# Variants of a nanobody directed at a PadR family regulator

The starting design is a 125-residue nanobody (VHH) that sits against a largely helical patch of its target, a bacterial transcription regulator PadR N-terminal domain-containing protein. All structures and outcomes are computed rather than measured, with changes in binding judged by how a structure prediction model scores each variant's interface.

Target sequence: MEHQELLSGFIRPHVLHHAAEGNLYGNWMIEELAHHGYRISPGTLYPMLHAMERKGYLTSRVERAGRSQRRIYRATPYGMEALTMAREKIRELFHEVAPEDRGA

Starting design: EVQLVESGGGVVQPGGSLRLSCAASGFTISDNLMYWYRQAAGIERELIAAITRDGTTYYVDSVKGRFTISRDNSENTMYLQMNSLRAEDTGLYYCARLRPNYPPYLVVRAEGLSWGQGTLVTVSS

The two are predicted to dock like this:
């Protein structure tokens, strides 16, 4: 994806948003991000999820999935608070940079 | 000195309701993430609900839709309204705050928190 380094800054808010709404699986998150035009490998996303857990934004558990195991992530209360702040910052940025808001 | 005092526990029939209170002193509830934990016999304390500084609420799946956390900032008191109670809700209920300068990931482990004494909820016929 063109300009991927610039745009990758939106990935963590995407992750946090989905983890706040329900169970987050890493493989599902890769597909969901691709649907939004973000290209991220498992080798980048899973370390990111682990780091977010170590910082207290996410918690995880291991779930049995047939013959294998998978890790499920959810937002913590600290992560929910961070998401609220992120939404405010995104809203502020949108109003600053969006052409339709420049009419005032 | 920081103190947390839970109250409102008791014996209730399945399907019944209880309202727990957590009176805080030594700090302001609205300046802190505040948590409710529960401990059933033979099980470690588990986080069940939280309220953020801006008032956003959090619930684990087993209580979502049945329990409501709230606070009254003028009384420096947090509440847990528990409806549609089930036998598996029986346990000791604690309110908590993460101690200053402790990292947030400790909350998941039920570590680094200031606790109340707990209030017992028994759901039985």
């Amino acid at each position: 994806m063109e300009h991927q380094e610039l745009l990758s800054g939106f990935i963590r808010p995407h992750v946090l948003h989905h983890a706040a709404e329900g169970n987050l699986y890493g493989n599902w998150m890769i597909e969901e991000l691709a649907h939004h035009g973000y290209r991220i490998s498992p080798g980048t996303l899973y370390p990111m999820l682990h780091a977010m857990e170590r910082k207290g934004y996410l918690t995880s558990r291991v779930e049995r999935a047939g013959r294998s195991q998978r890790r499920i992530y959810r937002a913590t209360p600290y992560g929910m608070e961070a998401l609220t702040m992120a939404r405010e910052k995104i809203r502020e940025l949108f109003h600053e940079v969006a052409p339709e808001d420049r009419g005032a | 000195e920081v103190q947390l005092v839970e109250s409102g526990g008791g014996v209730v029939q399945p399907g019944g309701s209880l309202r727990l209170s957590c009176a805080a002193s030594g700090f302001t509830i609205s300046d802190n993430l505040m948590y409710w934990y529960r401990q059933a016999a033979g099980i470690e304390r588990e986080l069940i609900a939280a309220i953020t500084r801006d008032g956003t609420t959090y619930y684990v799946d087993s209580v979502k839709g049945r329990f409501t956390i709230s606070r009254d900032n003028s009384e420096n008191t947090m509440y847990l309204q528990m409806n549609s109670l089930r036998a598996e809700d029986t346990g000791l209920y604690y309110c908590a705050r993460l101690r200053p300068n402790y990292p947030p990931y400790l909350v998941v482990r039920a570590e680094g928190l200031s606790w109340g004494q707990g209030t017992l909820v028994t759901v039985s016929s």

Numbering is sequential along each chain and follows no antibody scheme. Binder residues Leu33, Tyr35, Leu47, Ala50 and Tyr58 gather around target Pro77, while binder Thr52 and Arg53 engage target Glu81. In the framework, Asp61 forms a salt bridge with target Arg74, close to the like charge of binder Lys64. From CDR3, Pro104 rests on target Tyr78 and Tyr105 on target Arg54.

## 1. Leu33→Trp

The CDR1 edit Leu33→Trp is expected to reduce affinity sharply. Leucine lies against target Pro77, Tyr78 and Glu81, whereas the tryptophan variant cannot be placed on the target with confidence. The indole is probably too bulky for this central position, and the starting design remains the current lead.

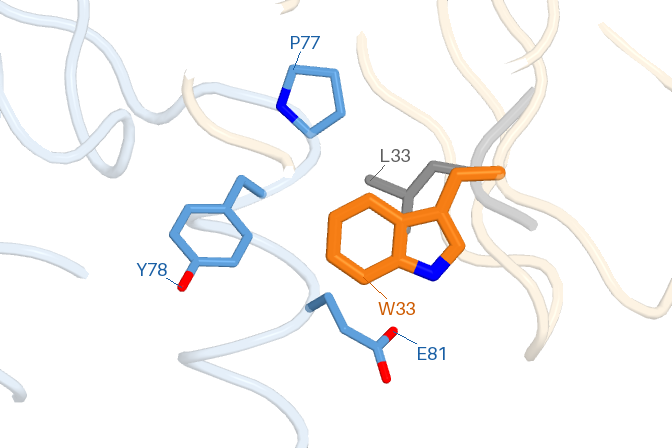
Leu33→Trp beside target Pro77, Tyr78 and Glu81, with the old side chain in gray, the new one in orange and target residues in blue. Throughout, dashed lines are the polar contacts of just the one model drawn; the text follows the consensus of the predictions, so the two can differ.

## 2. Ala110→Gly

With Ala110→Gly in CDR3, the candidate is inferior by the score. Alanine has no steady contact with the target, yet the glycine variant lacks a reliable binding mode. The contacts do not explain this, although glycine may loosen the loop.

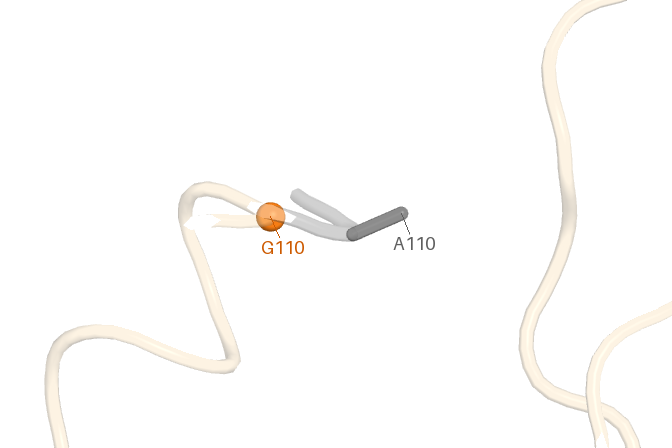
Ala110→Gly, with no target residue near enough to draw.

## 3. Tyr58→Trp

Tyr58→Trp in CDR2 improves the modelled interface. Tyrosine touches target Thr76, Pro77 and Met80. Tryptophan keeps the Thr76 and Pro77 contacts and adds a hydrogen bond to the backbone of target Ala75. The gain plausibly comes from the indole, which pairs a broad packing surface with a well-placed NH donor. This candidate becomes the current lead.

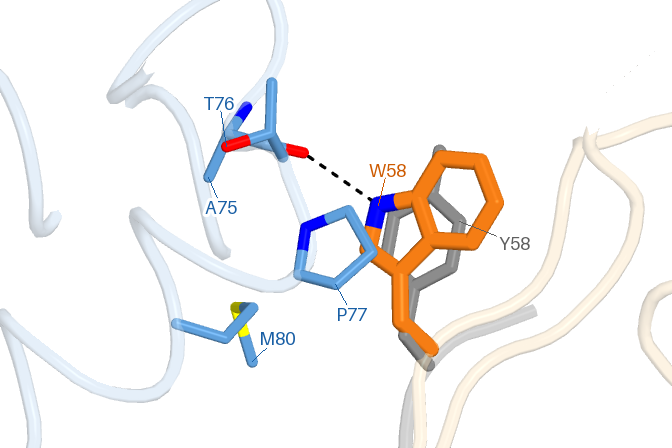
Tyr58→Trp with target Ala75, Thr76, Pro77 and Met80.

## 4. Trp58→Met and Val108→Gly

Combining Trp58→Met in CDR2 with Val108→Gly in CDR3 gives a candidate far inferior by the score. In the current lead, Trp58 bonds to the backbone of target Ala75 and Val108 rests on target Thr59. Methionine's side chain cannot donate that bond, glycine has no side chain to pack, and no confident complex emerges. Either loss could be responsible.

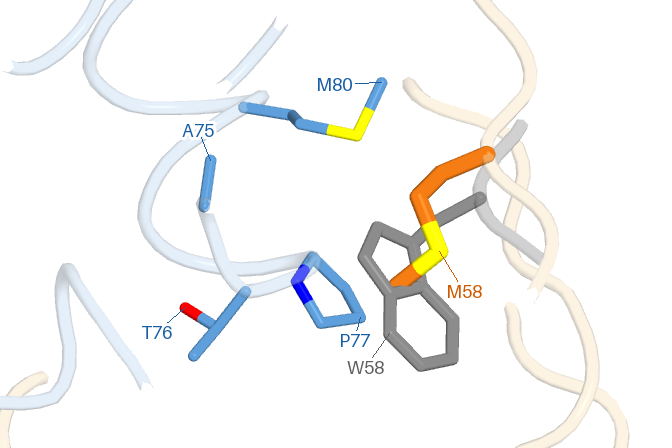
Trp58→Met with target Ala75, Thr76, Pro77 and Met80.

## 5. Leu33→Gln and Arg53→Tyr

When Leu33→Gln in CDR1 accompanies Arg53→Tyr in CDR2, the modelled interface deteriorates severely. The binder's placement becomes uncertain. Glutamine brings a polar amide to where leucine meets target Pro77 and Tyr78, and tyrosine cannot reproduce arginine's salt bridge to target Glu81. Both are plausible costs, but their shares cannot be separated.

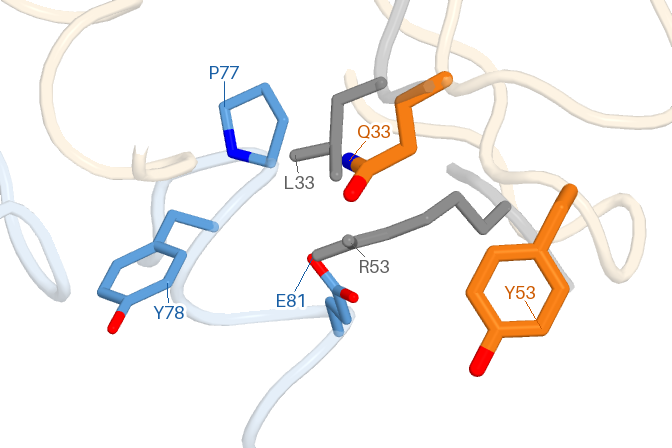
Leu33→Gln and Arg53→Tyr near target Pro77, Tyr78 and Glu81.

## 6. Val108→Met

Val108→Met in CDR3 is expected to enhance affinity. Valine reaches only target Thr59, while methionine lies against both Thr59 and Thr76. The longer, flexible side chain appears to span the two threonines, whose methyl groups offer some nonpolar surface. Met108 joins Trp58 in the current lead.

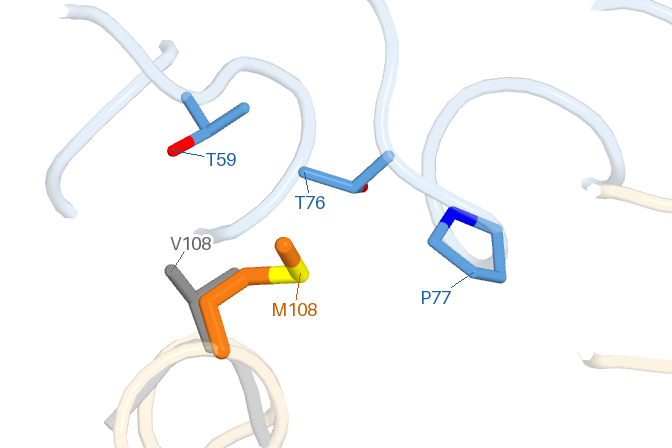
Val108→Met with target Thr59, Thr76 and Pro77.

## 7. Thr52→Met

The candidate carrying Thr52→Met in CDR2 is inferior by the score. Threonine contacts target Glu81, and methionine extends to target Pro77 and Met80 as well, but binder Thr56 loses its own contact with Met80. The larger residue may crowd its neighbours, so touching more of the target need not give a better fit.

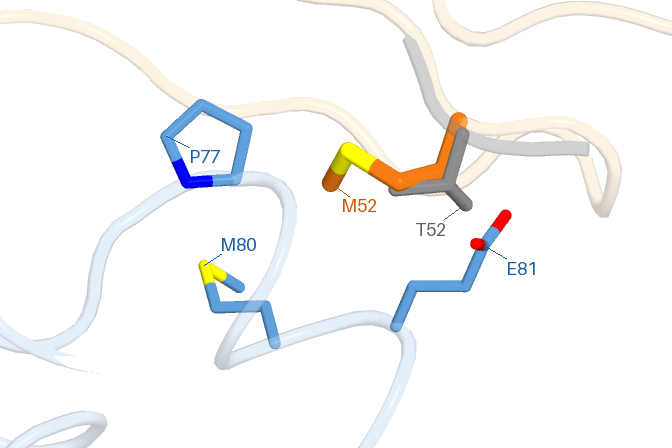
Thr52→Met with target Pro77, Met80 and Glu81.

## 8. Leu33→Trp and Ala50→Val

Together, Leu33→Trp in CDR1 and Ala50→Val in CDR2 are expected to reduce affinity greatly. Both original residues touch target Pro77, and enlarging them leaves no dependable docked arrangement. Trp33 was already very damaging in candidate 1, so this result says little about Val50 alone.

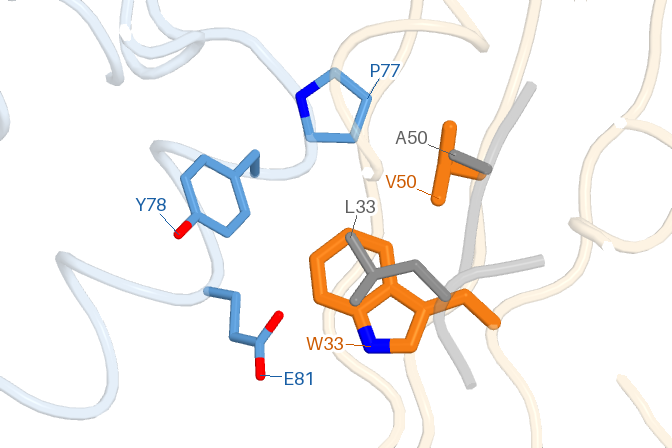
Leu33→Trp and Ala50→Val near target Pro77, Tyr78 and Glu81.

## 9. Arg53→Leu

With Arg53→Leu in CDR2, the modelled interface deteriorates. Leucine preserves the backbone hydrogen bond to target Glu81 and still lies against it, but the salt bridge disappears. Binder Trp58 gains contact with target Met80, evidently without compensating. The comparison suggests that arginine's positive charge contributes something that packing does not replace.

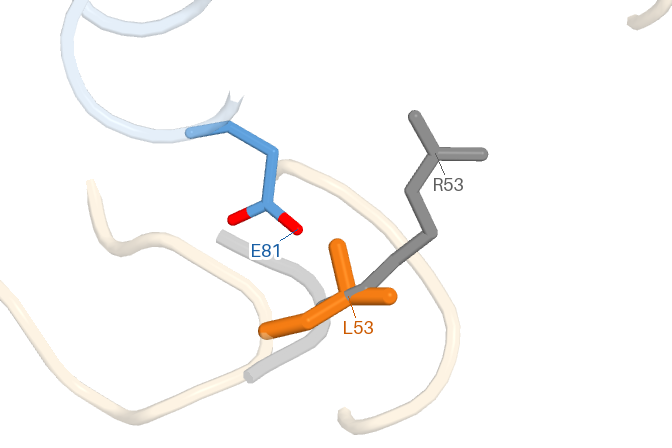
Arg53→Leu beside target Glu81.

## 10. Leu33→Ile and Asp54→Val

Pairing Leu33→Ile in CDR1 with Asp54→Val in CDR2 yields a candidate superior by the score. Isoleucine retains contact with target Tyr78 and Glu81 but gives up Pro77. Asp54 holds a negative charge near target Glu81, whereas valine is neutral and settles against target Thr84. Binder Thr56 also gains a hydrogen bond to that threonine.

Relief of charge repulsion and the new contacts along the target helix are a reasonable explanation, though neither edit is tested alone. Both pass into the current lead.

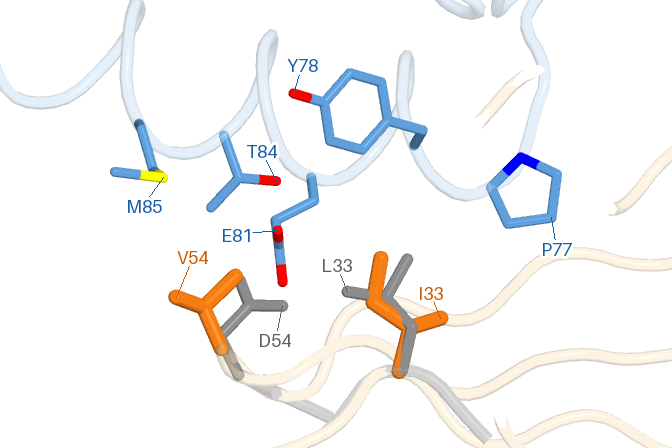
Leu33→Ile and Asp54→Val with target Pro77, Tyr78, Glu81, Thr84 and Met85.

## 11. Thr57→Leu

Thr57→Leu in CDR2 leaves the modelled interface essentially unchanged. Both side chains only graze target Met80, so the extra hydrophobic surface probably has little to rest on. The current lead keeps threonine.

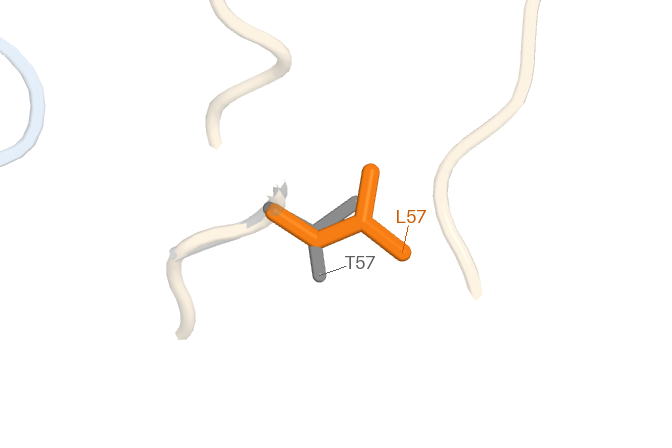
Thr57→Leu, with no target residue within drawing range.

## 12. Ala50→Trp and Val54→Gln

Two CDR2 edits, Ala50→Trp and Val54→Gln, make the candidate far inferior by the score. In the current lead, Ala50 meets target Pro77 and Val54 meets target Thr84, but the variant finds no convincing position on the target. Tryptophan may overfill the space beside the proline, and glutamine may pack less well than valine. The pair does not reveal which matters more.

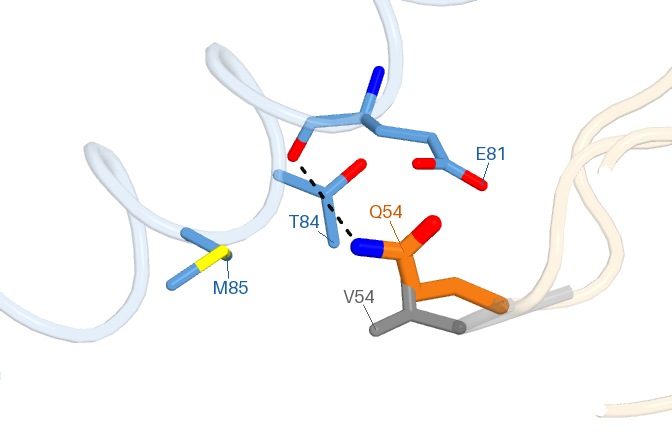
Val54→Gln with target Glu81, Thr84 and Met85.

## 13. Ile33→Met

Ile33→Met in CDR1 is expected to leave affinity about the same. Methionine keeps isoleucine's contacts with target Tyr78 and Glu81 and also reaches Pro77, with no clear benefit. The position seems to accept several medium-sized hydrophobic side chains, in contrast to the much larger tryptophan. Ile33 stays.

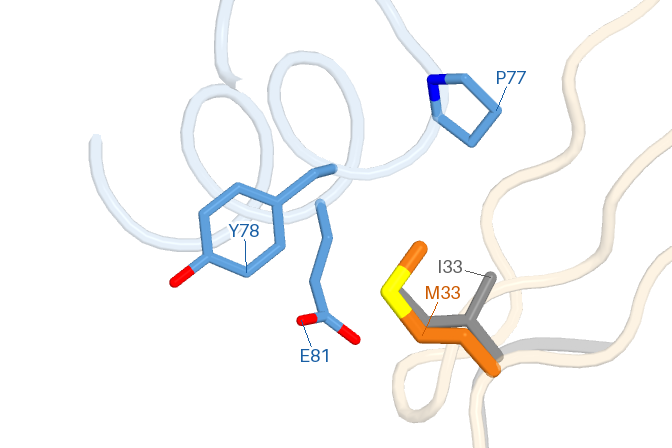
Ile33→Met with target Pro77, Tyr78 and Glu81.

## 14. Arg53→Tyr and Pro104→Phe

With Arg53→Tyr in CDR2 and Pro104→Phe in CDR3, the modelled interface deteriorates markedly. Tyr53 still touches target Glu81 but loses both the salt bridge and the backbone hydrogen bond. Binder Thr52 gains a hydrogen bond to that glutamate, while binder Ile33 loses contact with it. Phe104 lies on target Tyr78, as proline does.

A poorer hold on target Glu81 would agree with candidate 9, although removing a proline could also alter the shape of CDR3.

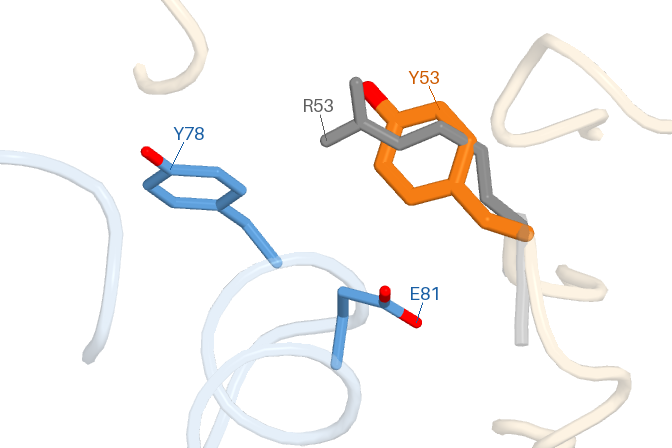
Arg53→Tyr with target Tyr78 and Glu81.

## 15. Asn101→Gly

The CDR3 edit Asn101→Gly is about level with the current lead by the score. Neither residue makes a lasting contact with the target, and the loop appears to tolerate glycine better here than at position 110. Asparagine is retained.

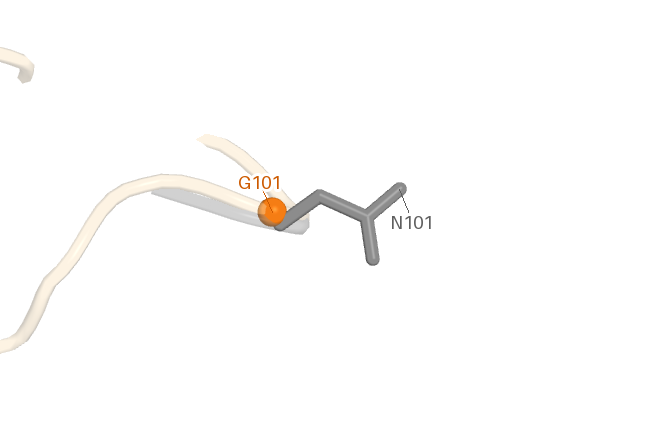
Asn101→Gly, with no target residue close enough to appear.

## 16. Tyr105→Leu

After Tyr105→Leu in CDR3, expected affinity hardly moves. In the current lead, tyrosine only brushes target Glu53, Arg54 and Gly56, and leucine does the same. The aromatic ring seems dispensable at this edge of the site, but the edit is not adopted.

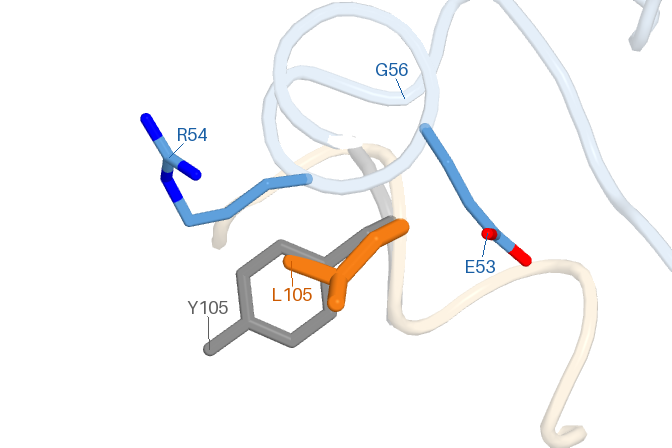
Tyr105→Leu near target Glu53, Arg54 and Gly56.

## 17. Tyr105→Arg

At the same position, Tyr105→Arg produces no appreciable change by the score. Arginine replaces tyrosine's glancing contacts with packing against target Arg54, but forms no salt bridge with nearby target Glu53. Any benefit from the closer contact may be offset by the two positive charges. The current lead keeps Tyr105.

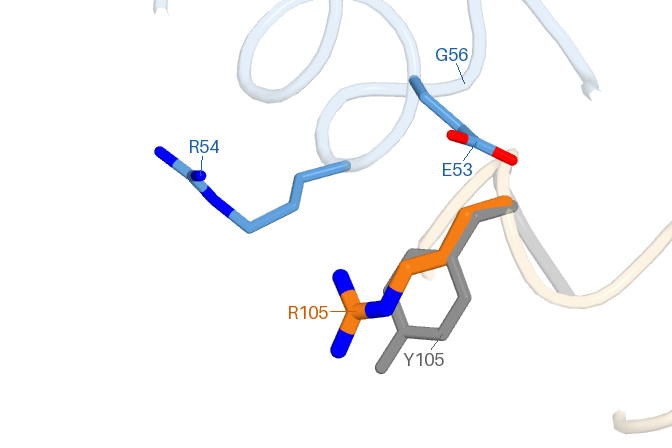
Tyr105→Arg near target Glu53, Arg54 and Gly56.

## 18. Tyr35→Leu and Trp58→Tyr

Tyr35→Leu in CDR1, combined with Trp58→Tyr in CDR2, is expected to reduce affinity substantially. Tyr35 rests on target Pro77, whereas leucine makes no steady contact. Tyr58 keeps target Thr76 and Pro77 but loses Met80 and the hydrogen bond to the Ala75 backbone. Binder Ile33 also loses contact with target Glu81.

Candidate 3 suggests that the return to tyrosine accounts for some of the decline. Shortening residue 35 may add to it, although that edit is not examined alone.

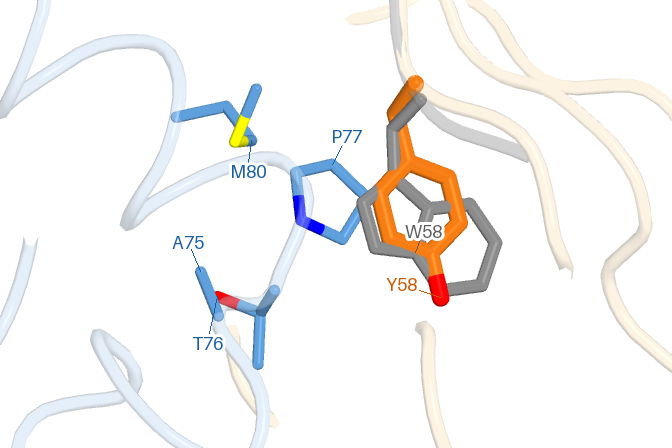
Trp58→Tyr with target Ala75, Thr76, Pro77 and Met80.

## The final design and what the target favors

The best design overall is candidate 10, which carries Leu33→Ile, Asp54→Val, Tyr58→Trp and Val108→Met. It is far superior to the starting design by the score, and its interface is predicted with confidence.

Final design: EVQLVESGGGVVQPGGSLRLSCAASGFTISDNIMYWYRQAAGIERELIAAITRVGTTWYVDSVKGRFTISRDNSENTMYLQMNSLRAEDTGLYYCARLRPNYPPYLVMRAEGLSWGQGTLVTVSS

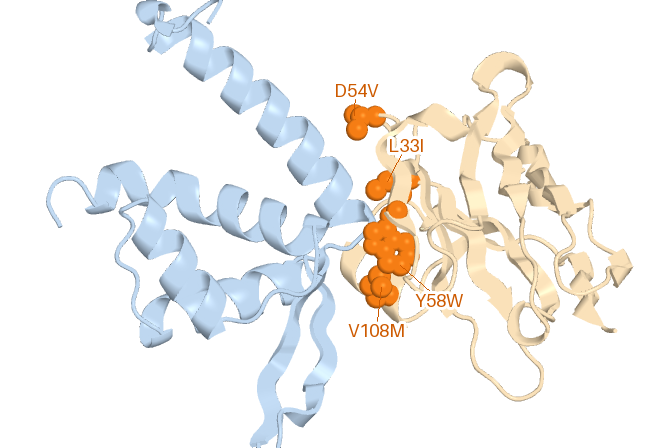
The whole final complex, with the target in pale blue, the binder in pale orange and side chains that differ from the start as orange spheres.

The predictions favor a closely fitted, largely nonpolar surface around target Pro77 and Tyr78. Binder Tyr35, Leu47, Ala50 and Trp58 surround the proline, while Ile33 and Pro104 meet the tyrosine. Tryptophan is preferred at binder position 58, where it both packs and donates a hydrogen bond to the target backbone. Position 33 suits a medium-sized hydrophobic residue, and position 108 a flexible one long enough to reach target Thr59 and Thr76.

Along the target helix bearing Met80, Glu81 and Thr84, the favored arrangement has arginine at binder position 53 to pair with the glutamate, and Thr56 to touch the methionine and bond to the threonine. A compact, neutral residue at binder position 54 also appears suitable, although the evidence comes from paired edits. Binder positions 57, 101 and 105 are largely indifferent to the substitutions tried.

The predictions argue against tryptophan at binder position 33, methionine at 52, loss of the charge at 53 and glycine at 110. Enlarging Ala50 or shortening Tyr35 also looks unfavorable, though only in combination with other edits. Overall, they favor side chains that fit around target Pro77 without crowding it, together with a positive partner for target Glu81 and no negative charge beside it.